Interviewer: Which surface of the target, the replication restart protein PriB, does this 93-residue minibinder cover?

The target sequence is MVTTNRLVLSGTVCKTPVRKVSPSGIPHCQFVLEHRSTQQEAGFSRQTWCRMPIVVSGQQSQALTHSITVGSQLTVEGFISCHQGRNGLNKLVLHAEQIEFIDSGD

The starting binder is SNDSPRARELRFEIAEILDEVLDNQPDDFYVAPETMKYFEQFIEDLRKGNSRGVKSKISGTIQYLEETKEHLKDPPKVKRLIKLAKELKEEMQ

Predicted structure:
């Protein structure tokens, strides 16, 4: 069975990355990517925005986060998952597998 | 286990505060499922007086809280939790 779960999102880091090591010894880096764009939908121009929590998990993947700071402009690709909090609230997280810095384009 | 009266007080207070911190996580703050399970087990160990369980998890809990305190909703509460956990660790040595 083919099961696809890939999300690609570009944006700007809007909160200082949090680096932490789980009690099991797994390092994580998490930050929030703010996306803003104009998209075409059903013949309309639609301004969109979102703040997507991003997590990078595992020792090998920590290299992806080197140099990420507030204001970094990134394209992040990975898989998305909901995490139900203790209060029943669903939290959407993008688990990053690839991160590329966006060039200025000039 | 030879729980001192102070250690017993600390166990219950730490469990209560940690429970509150876990209940009140920021909307954009991710906690891995295995990390949440670790804290749930730590709270259970604290409440039941499982000294081996508490000893095995208290240092990892302190380290995690130290690394994340400024990113949680109530940093002063987290700092108090860390202080109490460090005191319990000393009481159990």
């Amino acid at each position: 069975m083919v099961t696809t779960n890939r999300l690609v999102l570009s944006g700007t880091v809007c909160k200082t990355p949090v680096r932490k090591v789980s009690p099991s010894g797994i390092p994580h880096c998490q930050f929030v990517l703010e996306h803003r764009s104009t998209q075409q939908e059903a013949g309309f121009s639609r301004q969109t925005w979102c703040r997507m929590p991003i997590v990078v998990s595992g020792q090998q993947s920590q290299a992806l986060t080197h140099s990420i700071t507030v204001g970094s402009q990134l394209t992040v690709e990975g898989f998305i998952s909901c995490h139900q909090g203790r209060n029943g609230l669903n939290k959407l997280v993008l688990h990053a597998e690839q991160i590329e810095f966006i060039d200025s384009g000039d | 286990s030879n729980d001192s009266p102070r250690a017993r007080e600390l166990r219950f207070e730490i469990a209560e505060i940690l429970d509150e911190v876990l209940d009140n996580q920021p909307d954009d703050f991710y906690v891995a499922p295995e990390t949440m399970k670790y804290f749930e087990q730590f709270i259970e160990d604290l409440r039941k007086g499982n000294s081996r369980g508490v000893k095995s998890k208290i240092s990892g809990t302190i380290q995690y809280l130290e690394e994340t305190k400024e990113h949680l909703k109530d940093p002063p509460k987290v700092k108090r939790l860390i202080k109490l956990a460090k005191e319990l660790k000393e009481e159990m040595q």

Designer: It covers a set of strands and nearby loops. The binder's loop after helix 1 lies across target Lys15, Lys20, Gln30 and Val55. Helices 1 and 2 meet target Arg86, helix 2 also touches target Pro23, and helix 3 rests against target Lys20. All structures and binding effects discussed here are computed, not measured.

Interviewer: Call the best binder so far the parent sequence. What do Leu22Trp, Tyr30Trp, Thr68Glu and His71Met do to it?

Designer: Predicted binding is about the same, so the parent sequence stays. Glu68 gains a salt bridge to target Lys20, but Met71 loses the contact with target Val18. Trp30 still touches target Val55, though not Val93 or His95. The binder shifts, and gains may offset losses.

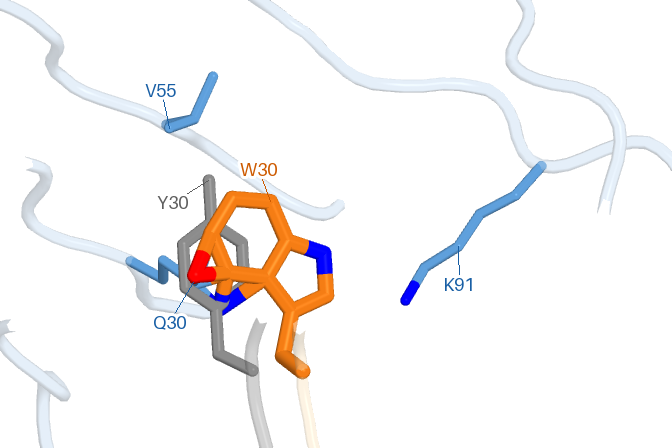
Tyr30Trp near target Gln30, Val55 and Lys91 (blue), with the old side chain gray, the new one orange and the old binder overlaid on the new pose. The close-ups each come from a single predicted structure, whose polar contacts are dashed; the discussion ignores those that don't recur across predictions.

Interviewer: What about Asp19Tyr, Asp27Phe, Phe29Asp and Val31Ser?

Designer: That design has weaker predicted binding. Tyr19 rests against target Arg86 without the aspartate's salt bridge, and Asp29 trades packing on target Lys20 and Gln30 for a salt bridge to Lys15. The binder moves, and its Asp23 and Asp28 lose their salt bridges too. No single change can be blamed.

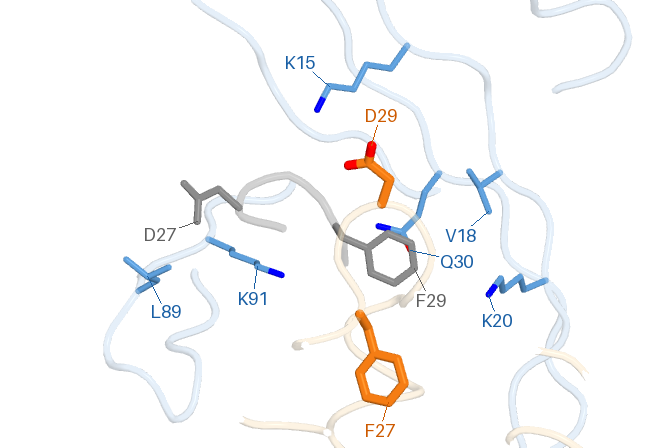
Phe29Asp and Asp27Phe, with target residues including Lys15, Lys20, Gln30 and Lys91.

Interviewer: And Leu22Ile, Met36Phe, Phe39Arg and Glu40Thr?

Designer: Binding is predicted to be far weaker, and the binder cannot be placed reliably. Leu22, Met36 and Glu40 all meet target Arg86 in the parent sequence. Removing an acid there while adding an arginine may suit that positive residue poorly.

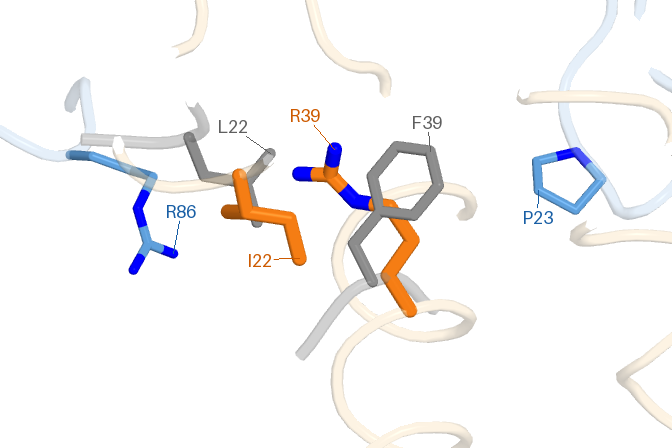
Leu22Ile and Phe39Arg, with target Pro23 and Arg86.

Interviewer: How do Ser1Asn, Thr35Asp, Lys55Leu and Gly60Lys fare?

Designer: Predicted binding is far stronger, and this becomes the parent sequence. Asp35 keeps threonine's contact with target Pro23 and adds a hydrogen bond to target Ser22. Where glycine hardly reaches Pro23, Lys60 packs against it and hydrogen-bonds to its backbone. Binder positions 1 and 55 make no lasting contact, so the grip on this target loop is the likely cause, though no change is tested alone.

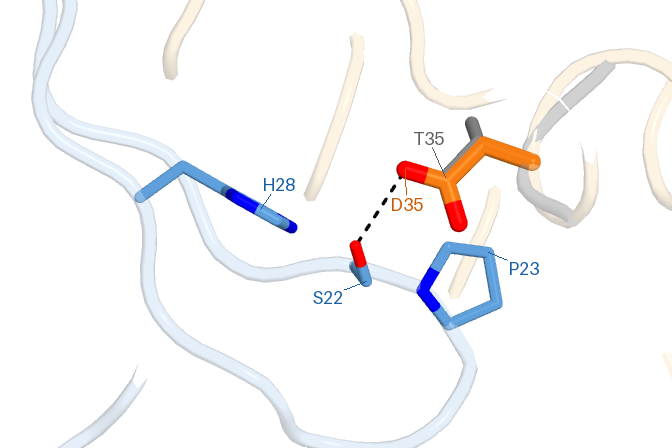
Thr35Asp beside target Ser22, Pro23 and His28.

Interviewer: What does Phe29Val do by itself?

Designer: It makes predicted binding far weaker. The phenylalanine lies against target Val18 and Gln30, whereas valine only grazes the surface. Both are hydrophobic, so the ring's reach and breadth seem to matter.

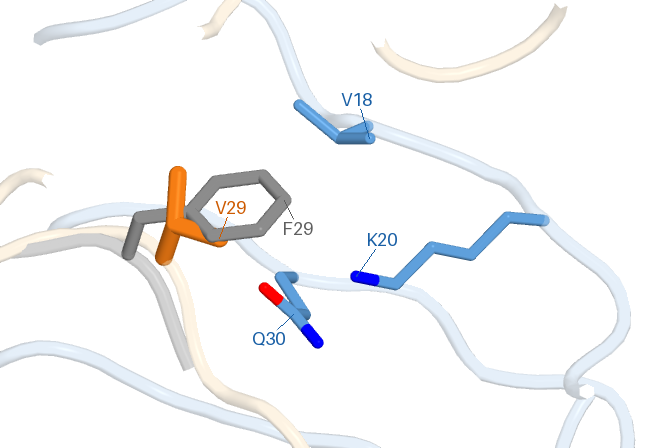
Phe29Val near target Val18, Lys20 and Gln30.

Interviewer: And Leu22Ala with Gln25Asn?

Designer: Predicted binding weakens. Ala22 still touches target Arg86, and Asn25, like glutamine, only brushes target Lys91. Alanine may cover less of the arginine, but the contacts don't settle the cause.

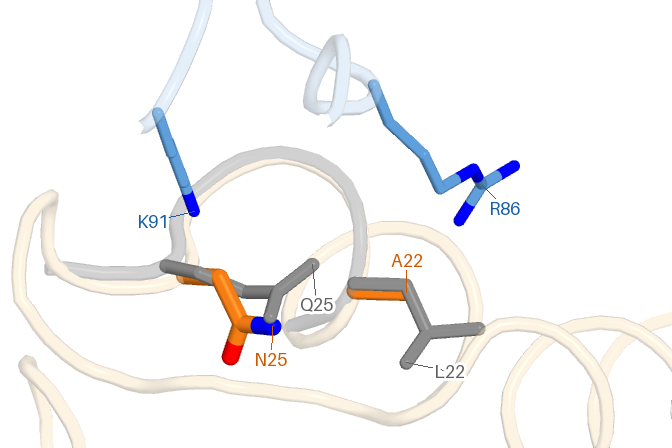
Leu22Ala and Gln25Asn, with target Arg86 and Lys91.

Interviewer: What happens with Gln25Pro and Glu67Asn?

Designer: Expected binding is far weaker, with no dependable arrangement of the complex. Glu67 lies against target Lys20 and hydrogen-bonds to the backbone of target Val21. Asparagine removes a negative charge beside that lysine, and proline restricts the binder's loop. Either could be responsible.

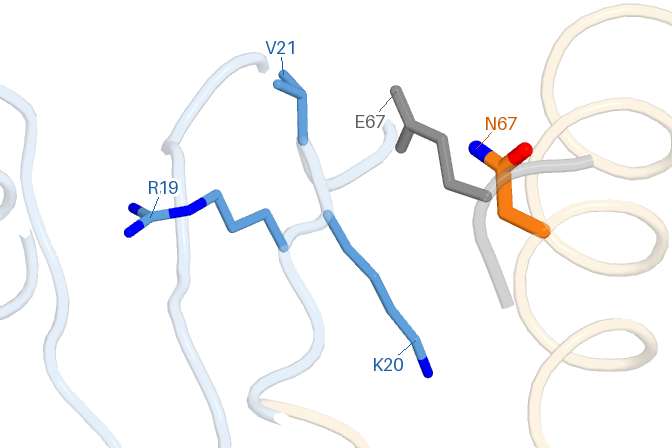
Glu67Asn near target Arg19, Lys20 and Val21.

Interviewer: How about Phe39Leu?

Designer: Predicted binding is much weaker. Leucine still touches target Pro23, but binder Lys60 loses its hydrogen bond to that proline's backbone, and binder Tyr64 loses its bond to target Lys20. The larger ring may help position helix 3.

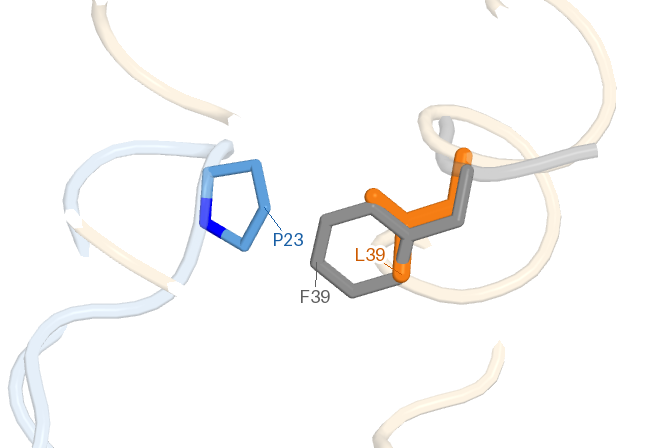
Phe39Leu beside target Pro23.

Interviewer: And Thr68Val?

Designer: Binding is predicted to be stronger, and Val68 joins the parent sequence. Both residues pack against target Lys20, so the contacts show no clear cause. Swapping a hydroxyl for a methyl may better suit the hydrocarbon stretch of the lysine.

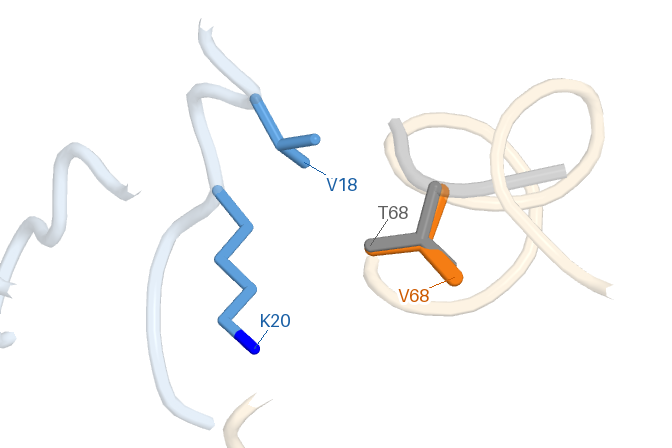
Thr68Val near target Val18 and Lys20.

Interviewer: What follows from Tyr64Ile?

Designer: Far weaker predicted binding. Tyrosine both packs against target Lys20 and hydrogen-bonds to it, while the shorter, nonpolar isoleucine touches target Pro23 instead. Binder Asp35 also loses its bond to target Ser22. This site appears to need a long side chain with a polar tip.

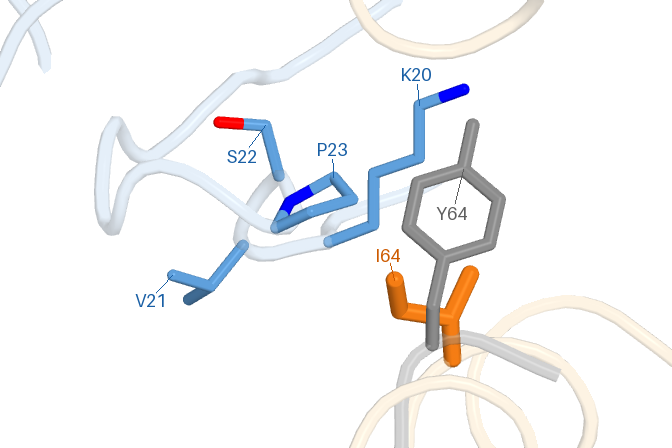
Tyr64Ile with target Lys20, Val21, Ser22 and Pro23.

Interviewer: What about Phe29Glu, Asp35Ser, Tyr38Leu and Phe39Met?

Designer: The design is predicted to bind far more weakly, and its placement is uncertain. It removes the ring on target Gln30 and replaces three residues around target Pro23. That fits the earlier losses at binder positions 29 and 39, without separating the four effects.

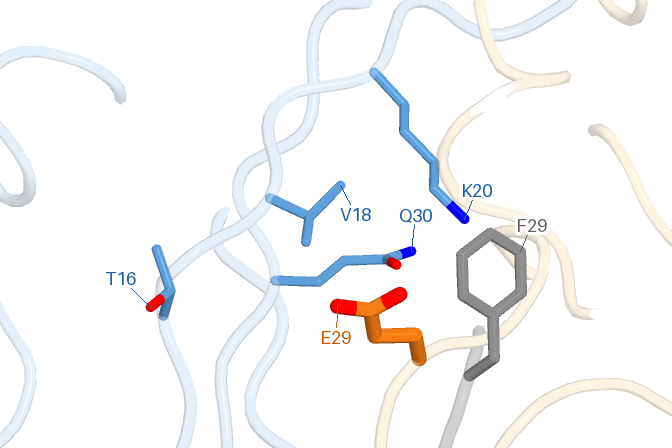
Phe29Glu near target Thr16, Val18, Lys20 and Gln30.

Interviewer: And Pro26Trp?

Designer: Modelled binding is far weaker. The backbone hydrogen bond to target Lys91 survives, so the contacts don't explain it. Proline's rigidity may help hold the binder's loop in shape.

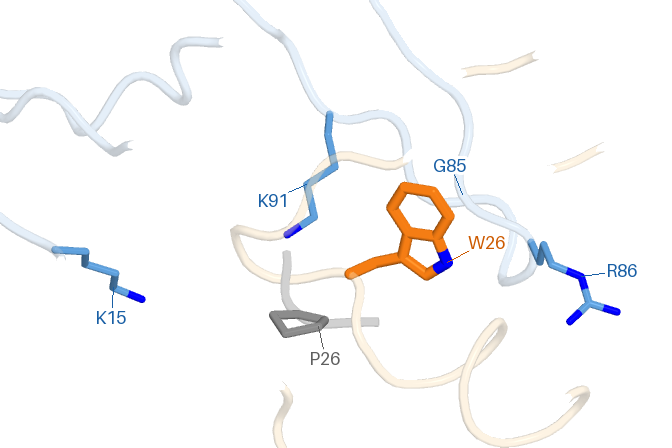
Pro26Trp with target Lys15, Gly85, Arg86 and Lys91.

Interviewer: How do Gln25Trp, Asp28Tyr, Ala32Lys and Met36His fare?

Designer: They leave predicted binding much weaker, with no trustworthy pose. In the parent sequence, Asp28 forms a salt bridge with target Lys15 and Met36 touches target Arg86. Losing that acid and adding bulk and positive charge to the loop could all contribute.

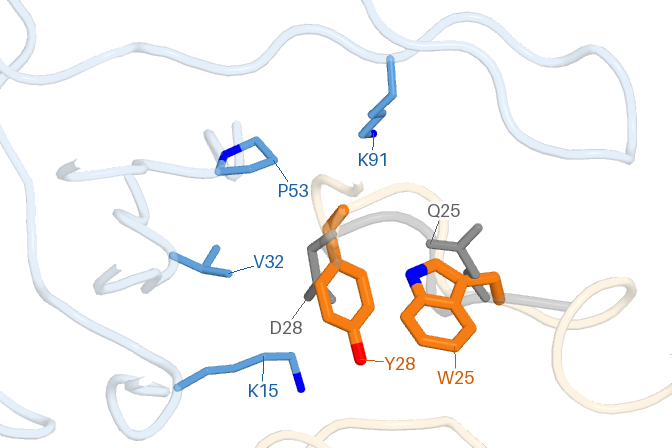
Asp28Tyr and Gln25Trp, with target Lys15, Val32, Pro53 and Lys91.

Interviewer: What of Asp19Pro, Leu22Glu, Asp23Gly and Phe29Gly?

Designer: Predicted binding is far weaker, and the new contacts cannot be read reliably. Both aspartates that pair with target Arg86 are gone, as is the ring on target Gln30. Proline and glycine may also destabilize helix 1.

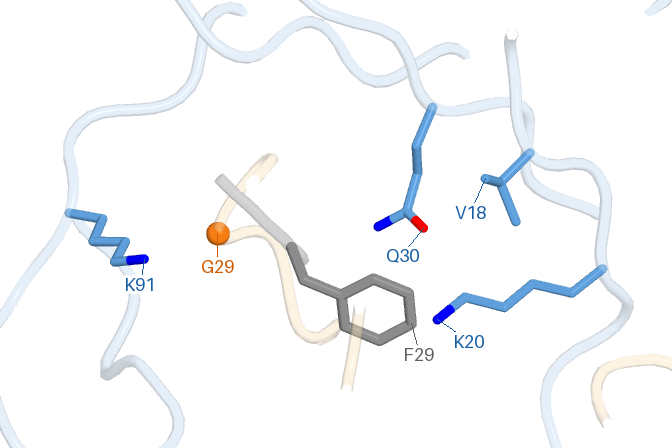
Phe29Gly near target Val18, Lys20, Gln30 and Lys91.

Interviewer: And Gln25Leu with Glu67Asp?

Designer: Predicted binding gets stronger, and both enter the parent sequence. Asp67 keeps the charge, the packing on target Lys20 and the bond to target Val21's backbone. Leu25 has no lasting target contact, and binder Pro26 loses its bond to target Lys91. The contacts don't account for the gain, which could come from either change.

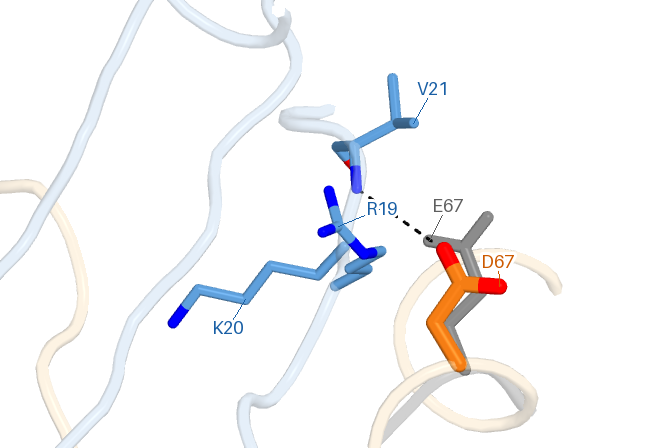
Glu67Asp beside target Arg19, Lys20 and Val21.

Interviewer: What does Val31Trp do?

Designer: It weakens predicted binding. Both side chains only skim target Lys20, so the added bulk brings no new packing, and the reason for the loss is unclear.

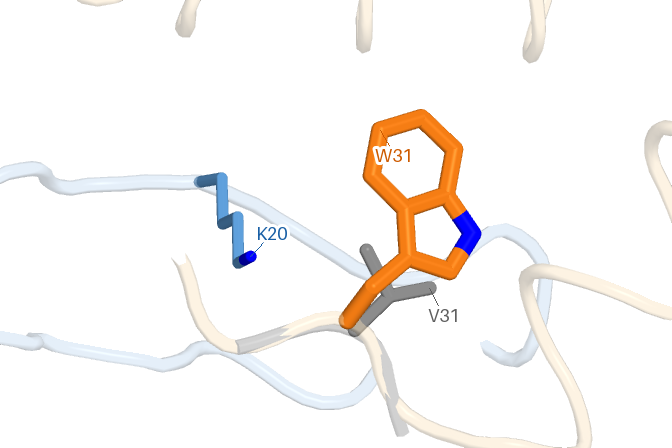
Val31Trp near target Lys20.

Interviewer: How about Asp28Met, Asp35Arg, Lys60Met and His71Leu?

Designer: Binding is expected to be far weaker, with no well-defined complex. The design gives up the acids that engage target Lys15 and Ser22, and replaces residues touching target Pro23, Thr16 and Val18. Lost polar pairing is plausible, but the effects cannot be separated.

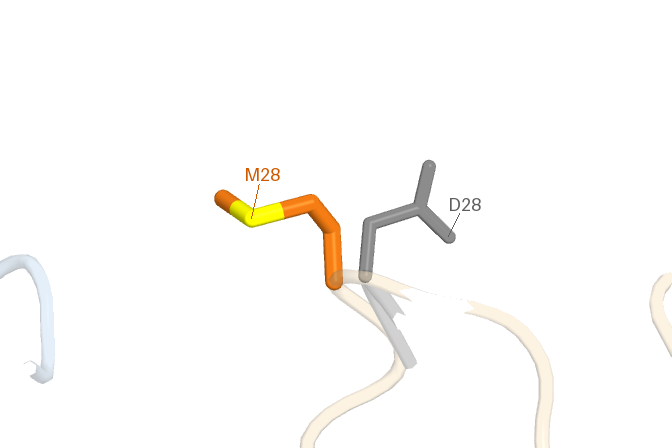
Asp28Met, with the old binder overlaid on the new pose and no target residue close enough to draw.

Interviewer: And Asn1Ser, Asn2Met, Val31Ile and Gln63Asp?

Designer: Predicted binding is essentially unchanged, so the parent sequence stays. Binder positions 1, 2 and 63 make no consistent target contact before or after, and Ile31 grazes target Lys20 as valine does.

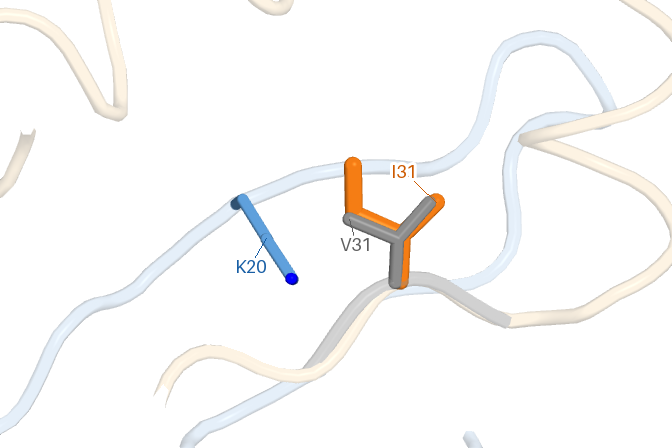
Val31Ile near target Lys20.

Interviewer: Which design is best overall?

Designer: The one carrying Ser1Asn, Gln25Leu, Thr35Asp, Lys55Leu, Gly60Lys, Glu67Asp and Thr68Val. Its predicted binding is far stronger than the starting binder's, and its interface is modelled with confidence.

Its sequence is NNDSPRARELRFEIAEILDEVLDNLPDDFYVAPEDMKYFEQFIEDLRKGNSRGVLSKISKTIQYLEDVKEHLKDPPKVKRLIKLAKELKEEMQ

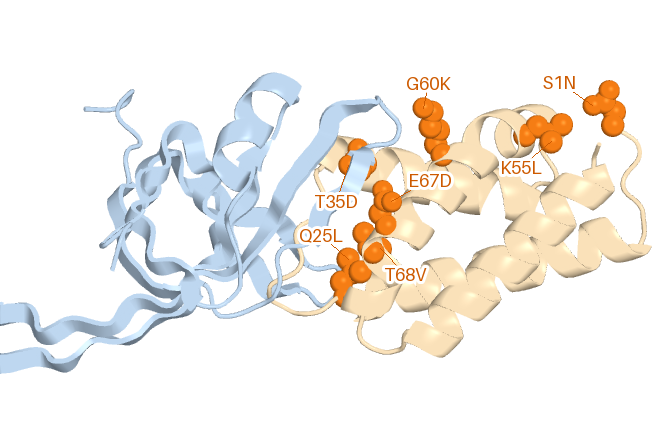
The whole final complex, with the target pale blue, the binder pale orange and side chains that differ from the start as orange spheres.

Interviewer: What does this target want from a binder?

Designer: The predictions favor acids facing its positive residues: binder Asp19, Asp23 and Glu40 around target Arg86, with binder Leu22 packed alongside, and binder Asp28 at target Lys15. Around target Lys20, they favor the binder's hydrogen-bonding Tyr64, a small nonpolar Val68 and an acid at 67. At target Ser22 and Pro23, they favor a hydrogen-bonding Asp35 and a long Lys60, which arrive together, beside the binder's Tyr38 and Phe39 rings.

In the binder's loop, the favored design keeps a rigid Pro26, Phe29 against target Gln30, and Tyr30 over target Val55, Val93 and His95. The predictions argue against smaller aliphatic replacements for the rings at binder positions 29, 39 and 64, against tryptophan at 26 or 31, and against sets of changes that strip acids from the interface.